The target is a DUF3870 domain-containing protein from Bacillota. Its site spans helices, strands and loops, mixing many acidic side chains with hydrophobic patches.

Target sequence: MIGLKEYSDDTVYFISYAKLPAEIPAGNLHKVVGLGLIINKETGIIEDSSCTLLTEEAKDFLKQILIGHNLHENGIEPLVEKVKRRYHGLAQKAICVALKGTYERYHAWKEENHIK

Starting binder, a 119-residue nanobody numbered sequentially along its chain: EVQLVESGGGVVQPGGSLRLSCAASGFTSGILIMYWYRQAAGIERELIASINLDGTKSYVDSVKGRFTISRDNSENTMYLQMNSLRAEDTGLYYCAARQLRRRRTTLYWGQGTLVTVSS

In silico complex, binder last:
Amino acid sequence: MIGLKEYSDDTVYFISYAKLPAEIPAGNLHKVVGLGLIINKETGIIEDSSCTLLTEEAKDFLKQILIGHNLHENGIEPLVEKVKRRYHGLAQKAICVALKGTYERYHAWKEENHIK
Amino acid sequence: EVQLVESGGGVVQPGGSLRLSCAASGFTSGILIMYWYRQAAGIERELIASINLDGTKSYVDSVKGRFTISRDNSENTMYLQMNSLRAEDTGLYYCAARQLRRRRTTLYWGQGTLVTVSS
């Protein structure tokens, strides 16, 4: 339908960042990865994601893992396990840290605003 | 290009059942999640159920235990089994799908199918 928004008014955006692992050569001392989530605050469903410093294929791969997961029902740990199992790049640990951080910011925001 | 066509709406008495279908065409790949929304008169469209690529299902509280979303593995068809229908379930029911195309997701909508729950 023409004119409908890509994300409903019930969605919110959170992002967190993590340093790349020490296993990366010293020449990359200030690189961080950001992992953002567009979350429907009423249902807990991840409707979209973004990630910095990855190739477009890697970003698309992560979208396939992340989109559709219900944060209210299942928390973040099943997603962290999927990333560990399926994404074998040097940024894996940083992605997992950033993913947890984004979830924690969402949860803290809900607590601060008395949202169920 | 993805097209979504709903069917199965109709008039049913309170306590009755209906099964909605959403046939998706134009899929080559990349459907990450499919949804059912409903819209009662004078109210904004609300998400009521979803099913993601791996089959994980989600529901809003008002339909849990009464509605079941499912997907036919051999076809691009999604279903909503609606049991124990109530007058407040009356409305237009829309199928939606989020498709990943290179670099973007796009949300596609069906035209809606009307469900009327009345004596």

Every structure and outcome here is a computed prediction, untested at the bench. At the start, the binder's CDR1 rested on target Ile67, CDR2 reached Ile45 and Lys82, and CDR3 covered acidic residues including Glu6, Glu47, Asp48 and Asp60. Each design was built on the running best, and only improvements were carried forward.

The Ser58→Tyr + Thr105→Tyr variant was predicted to bind far more weakly. Ser58 had hydrogen-bonded to target Asn70, and Thr105 to target Asp48. With the tyrosines, no reliable binding pose emerged, perhaps because at least one site lacked room for a ring.

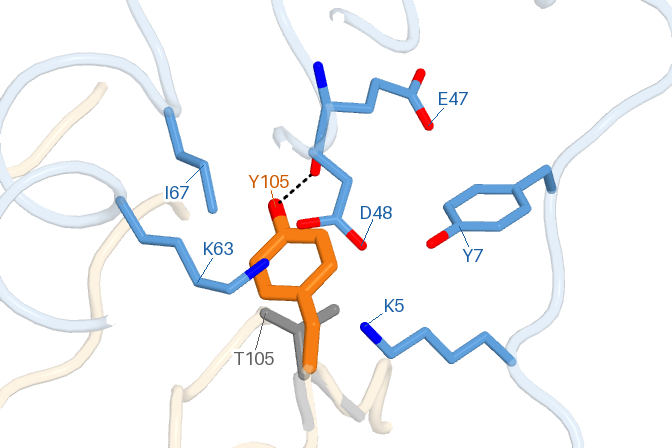
Thr105→Tyr near target Asp48 and Lys63, with the old side chain gray, the new one orange and target residues blue. The close-ups each come from a single predicted structure, whose polar contacts are dashed; the discussion ignores those that don't recur across predictions.

With Arg103→His, the modeled complex was more stable, and this became the running best. Arginine had rested against target Glu56. Histidine kept that contact and added a hydrogen bond to target Asp60, which may have been worth more than arginine's positive charge.

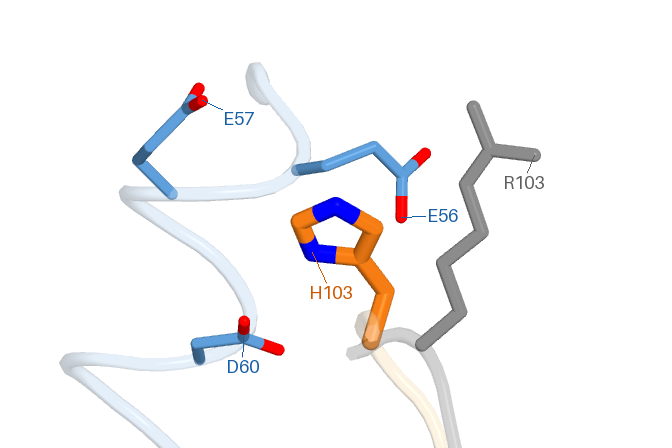
Arg103→His beside target Glu56, Glu57 and Asp60.

Modeling Ile33→Leu + His103→Gly suggested enhanced binding, and both swaps were kept. Leu33 touched target Gly68 as well as Ile67, while Gly103 hydrogen-bonded to target Asp60 through its backbone, needing no side chain. Binder Tyr35 also gained a hydrogen bond to target Glu47. Neither swap could be credited alone.

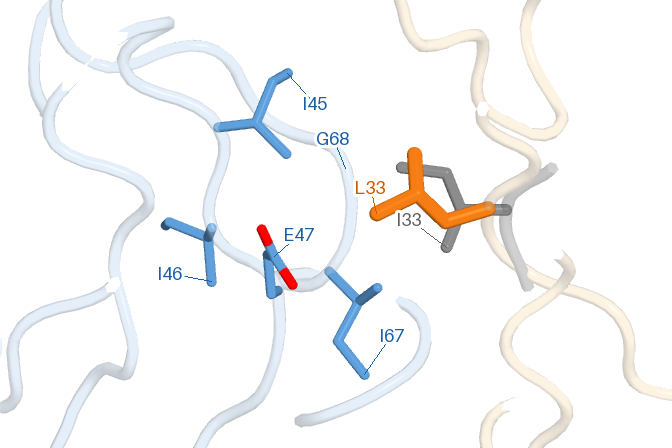
Ile33→Leu near target Glu47, Ile67 and Gly68.

All told, Arg98→Val + Arg102→His + Leu107→Arg gave far weaker predicted binding, with no dependable pose. Arg98 had formed salt bridges with target Glu6 and Glu47 and hydrogen-bonded to their backbones. Valine's side chain can do neither, making it a likely contributor, though Leu107 had also contacted Glu6.

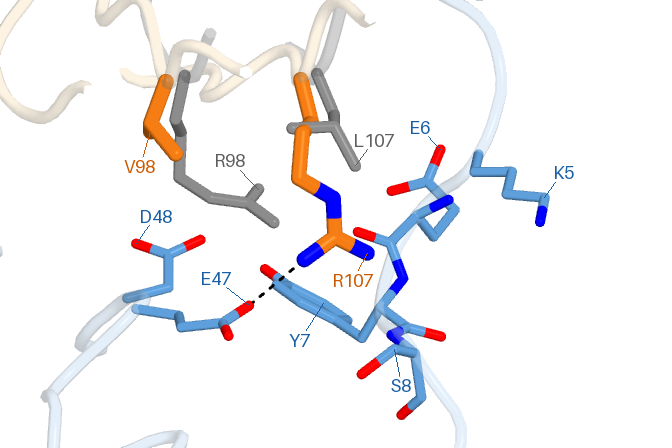
Leu107→Arg and Arg98→Val around target Glu6, Tyr7 and Glu47.

Given Gly30→Arg, the complex was expected to be about as stable as before. Glycine had made no lasting contact, whereas arginine hydrogen-bonded to target Gln64, and binder Leu32 picked up target Lys63. These additions brought no clear benefit, so the swap was dropped.

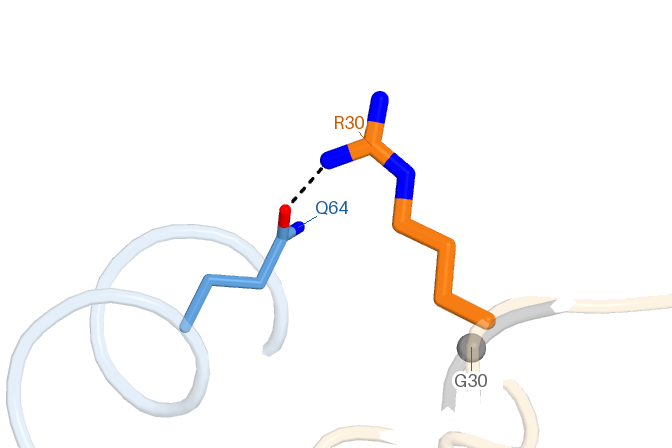
Gly30→Arg beside target Gln64.

Ser50→Phe appeared to impair binding in the model. Serine had only grazed target Ile45, while phenylalanine lay against both Thr43 and Ile45. The contacts did not explain the decline, although the ring may have been an awkward fit.

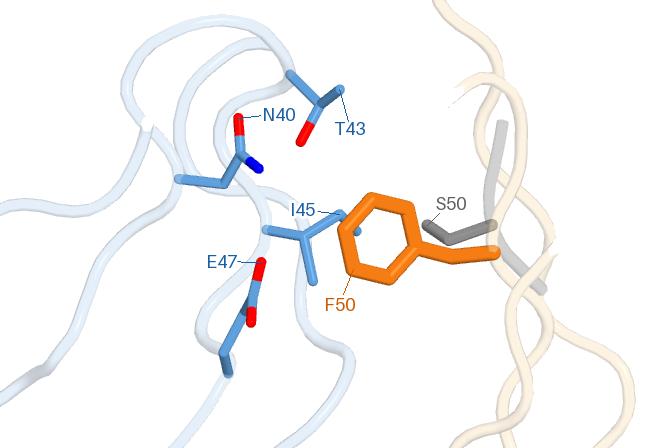
Ser50→Phe near target Thr43, Ile45 and Glu47.

The Arg98→Gln + Leu100→Met design was computed to bind far more weakly and could not be placed with confidence. Neutral glutamine could not replace arginine's salt bridges to target Glu6 and Glu47. Changing Leu100, which had leaned on target Asp60 and Lys63, may have added to the cost.

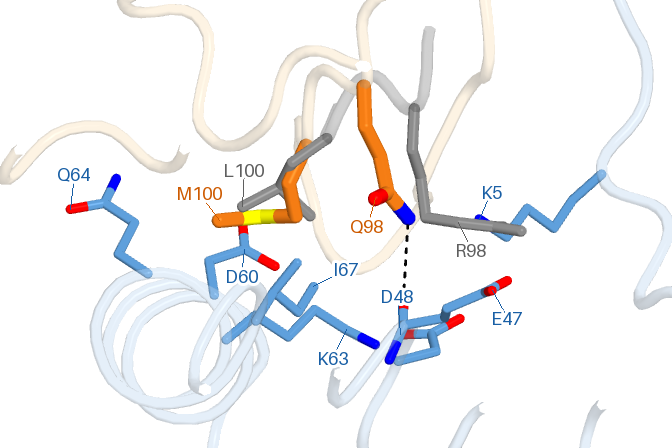
Arg98→Gln and Leu100→Met with target Glu47, Asp60 and Lys63.

Once the binder acquired Leu100→Asp, the predicted complex was far less stable. Aspartate still touched target Asp60 and Lys63, as leucine had, but it put a negative charge beside Asp60. Repulsion between the two carboxylates was the likely cause.

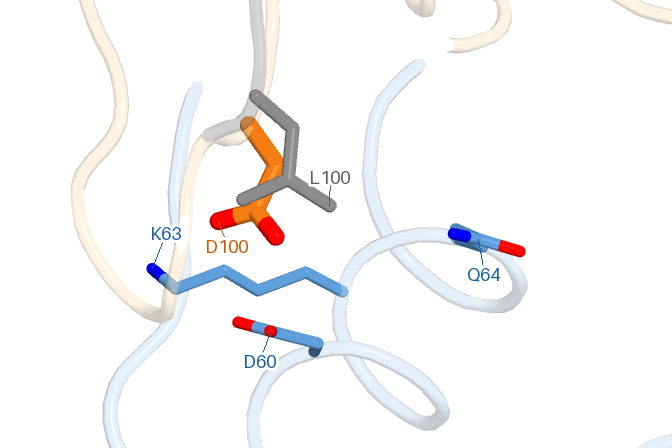
Leu100→Asp beside target Asp60, Lys63 and Gln64.

When Leu100→Tyr + Gly103→Arg + Thr105→Gly was modeled, binding appeared greatly impaired, and no convincing pose remained. The starting binder had accommodated Arg103, so suspicion fell more on the bulky ring near target Asp60 and Lys63, or on losing the threonine that had hydrogen-bonded to target Asp48.

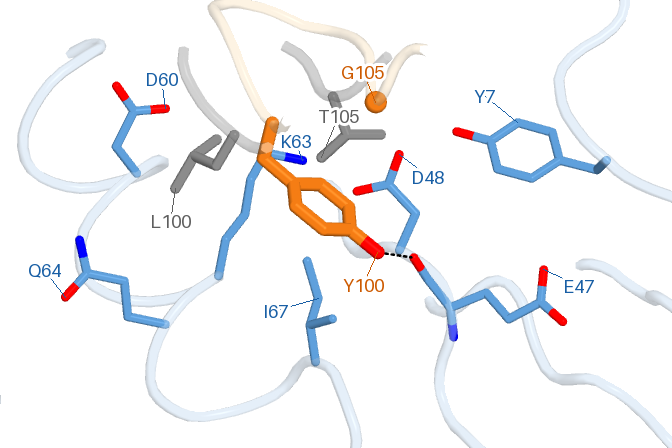
Leu100→Tyr and Thr105→Gly with target Asp48, Asp60 and Lys63.

Overall, the Ser29→Gly + Leu32→Ala + Leu33→Ile variant was predicted to bind much like the running best. Position 29 made no steady contact either way. Positions 32 and 33 kept target Ile67 but let go of Gln64 and Gly68, and binder Tyr35 lost its bond to target Glu47. New hydrogen bonds, from binder Asn52 to target Ile67 and from binder Arg102's backbone to target Asp60, may have compensated.

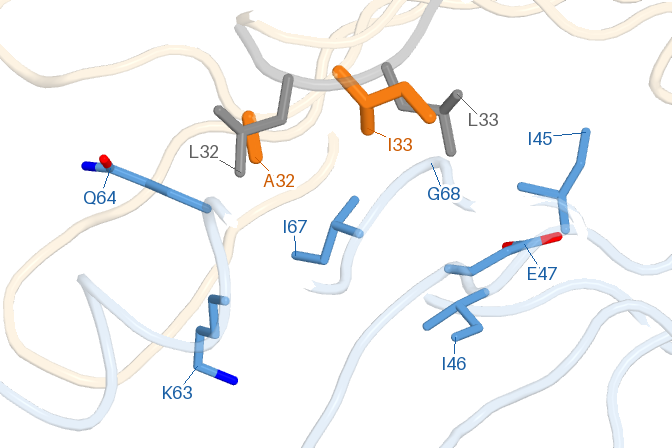
Leu33→Ile and Leu32→Ala around target Gln64, Ile67 and Gly68.

With Leu33→Lys + Asp54→Lys, the computed complex was far less stable and its arrangement uncertain. Leu33 had covered target Ile67 and Gly68, a patch probably ill suited to a charge. Asp54 had sat at the edge of contact with target Lys82, where another lysine could be repelled.

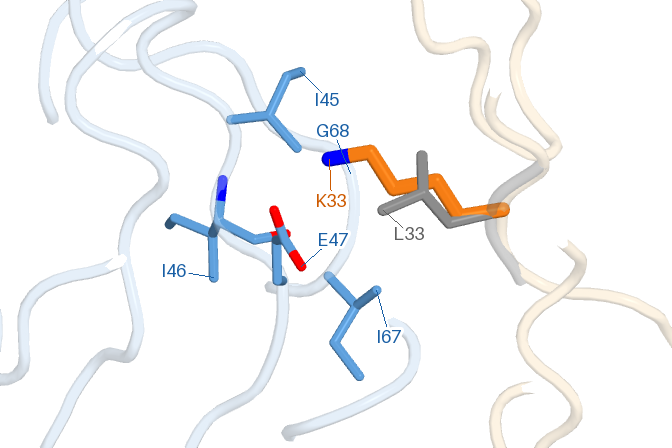
Leu33→Lys, overlaid on the earlier design's pose, near target Ile67 and Gly68.

Modeling Leu32→Ala + Arg101→Tyr + Gly103→Ser pointed to impaired binding. Ser103 kept the backbone bond to target Asp60 and added contacts with Glu56 and Lys59, but Ala32 lost target Gln64 and Tyr101 only brushed Asp60. Although Arg101 had no regular partner, its charge may have helped near this acidic helix.

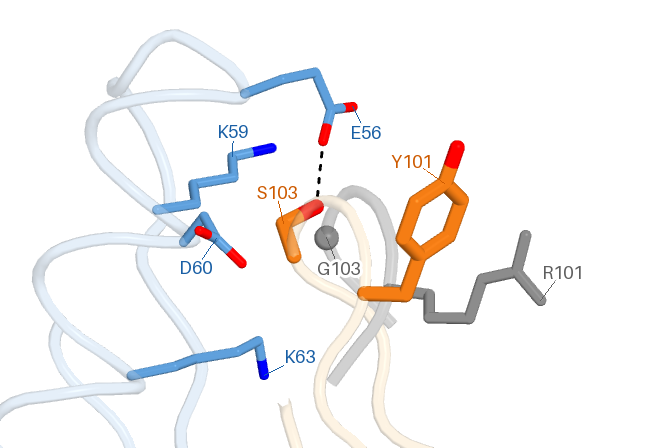
Gly103→Ser and Arg101→Tyr near target Glu56, Lys59 and Asp60.

The Arg98→Tyr + Arg102→Glu design was expected to bind far more weakly, and it yielded no trustworthy pose. It removed the arginine bridging target Glu6 and Glu47 and put a negative charge where Arg102 had skimmed target Glu56 and Asp60. Both swaps plausibly worsened the charge match.

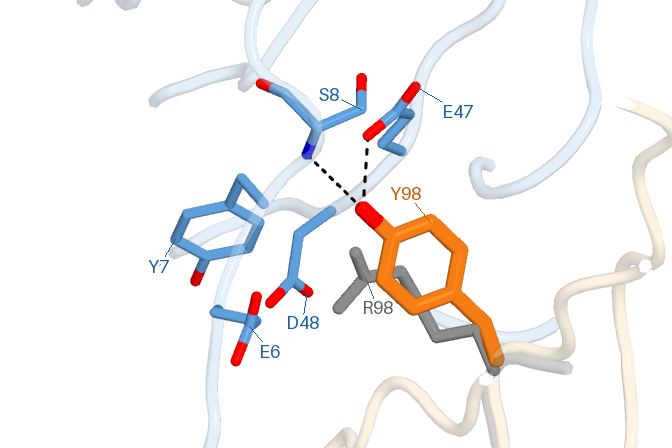
Arg98→Tyr beside target Glu6, Tyr7 and Glu47.

After Arg98→Leu + Gly103→Lys + Thr105→Gly, the modeled complex was far less stable, with no clear placement for the binder. The side chains that had engaged target Glu6, Glu47 and Asp48 were gone, and a lysine at position 103 evidently could not make up for them.

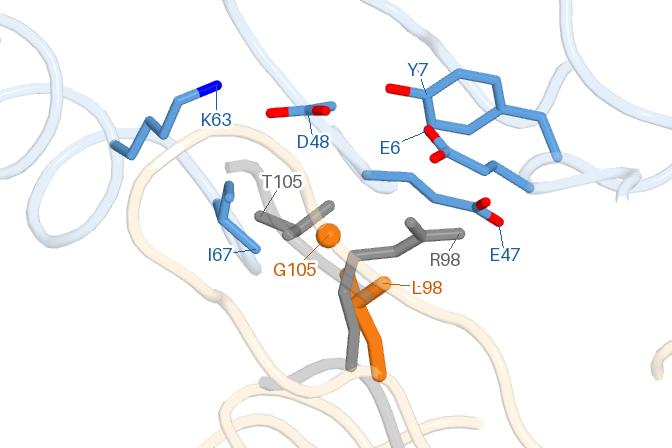
Arg98→Leu and Thr105→Gly around target Glu6, Glu47 and Asp48.

Tyr35→Asn + Leu107→Phe appeared to leave modeled binding essentially unaffected. Asn35 gave up tyrosine's contact with target Glu47, and Phe107 touched target Glu6 without the earlier backbone hydrogen bond. Some packing on target Gly68 and Asp48 also went, but binder Arg98 gained a salt bridge to Asp48, possibly offsetting the losses.

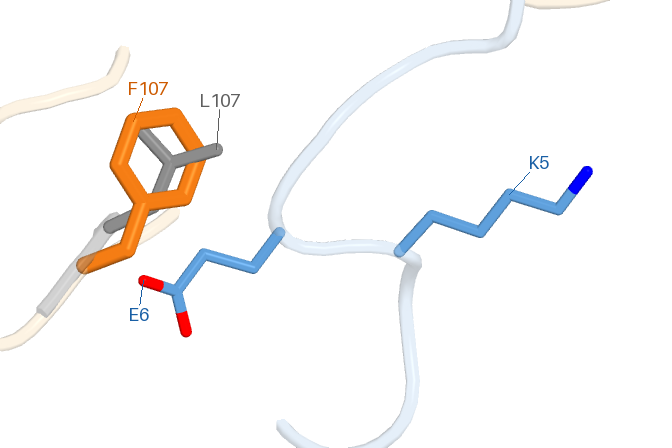
Leu107→Phe beside target Lys5 and Glu6.

The Gly30→Arg + Thr56→Asn + Ser58→Thr variant was predicted to bind more strongly and became the running best. Arg30 now formed a salt bridge with target Asp60. Thr58 preserved serine's contacts with target Ile45 and Asn70, while Asn56 stayed peripheral. Binder Leu32 gained target Lys63, binder Asn52 bonded to the backbone of target Ile67, and binder Glu44 no longer sat near the like-charged target Asp9. Since Gly30→Arg alone had made little difference, the gain probably required at least one of its companions.

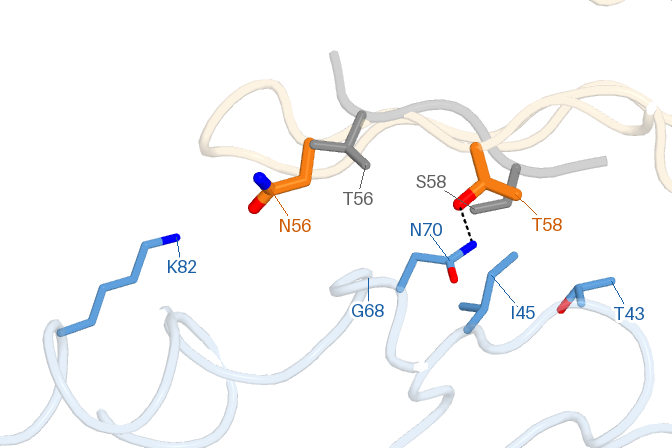
Ser58→Thr and Thr56→Asn near target Ile45, Gly68, Asn70 and Lys82.

With Leu32→Ile + Leu33→Ile, the complex was computed to be far less stable. Both residues held target Ile67, but their packing on Lys63, Gln64 and Gly68 vanished. Binder Arg30 traded its salt bridge for a hydrogen bond to target Gln64, binder Tyr35 lost target Glu47, and binder Glu44 again approached target Asp9. Ile33 had been tolerated before, so branching near the backbone at position 32 may have been the problem, alone or in combination.

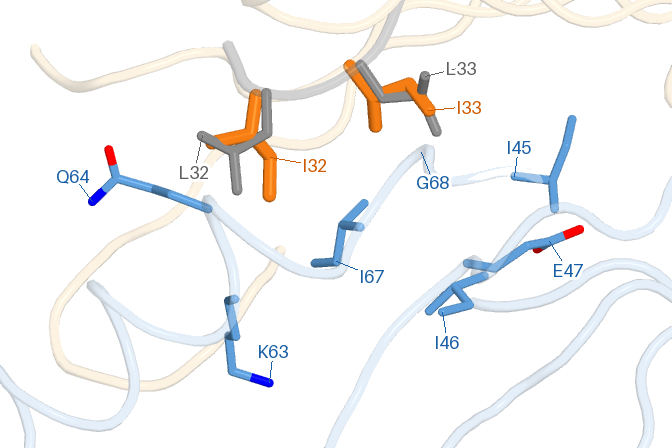
Leu33→Ile and Leu32→Ile around target Lys63, Gln64, Ile67 and Gly68.

The best design overall carried Gly30→Arg + Ile33→Leu + Thr56→Asn + Ser58→Thr + Arg103→Gly. It was predicted to bind far better than the starting nanobody, with a confidently modeled interface.

Its sequence: EVQLVESGGGVVQPGGSLRLSCAASGFTSRILLMYWYRQAAGIERELIASINLDGNKTYVDSVKGRFTISRDNSENTMYLQMNSLRAEDTGLYYCAARQLRRGRTTLYWGQGTLVTVSS

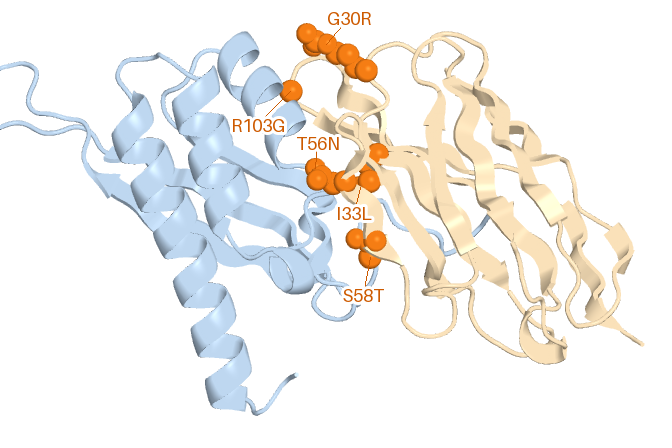
The whole final complex, with the target pale blue, the binder pale orange and side chains that differ from the start as orange spheres.

For this target, the predictions favor a binder with arginine at 98 to pair with target Glu6 and Glu47, and threonine at 105 to meet target Asp48. Every design replacing either fared far worse, though always alongside other swaps. Around target Asp60, they favor an uncharged Leu100 and a hydrogen bond from position 103, for which glycine's backbone sufficed, with Arg30 able to add a salt bridge.

They also favor leucines at 32 and 33 over target Ile67, and a small hydroxyl-bearing side chain at 58 facing target Asn70. Binder framework residues Arg45, Leu47, Lys64 and Trp109 completed the interface but were never varied. The models argue against a negative charge beside target Asp60 and a bulky ring at binder position 50. Less certainly, they also discourage rings at 58 or 105, isoleucine at 32 and lysines at 33 or 54.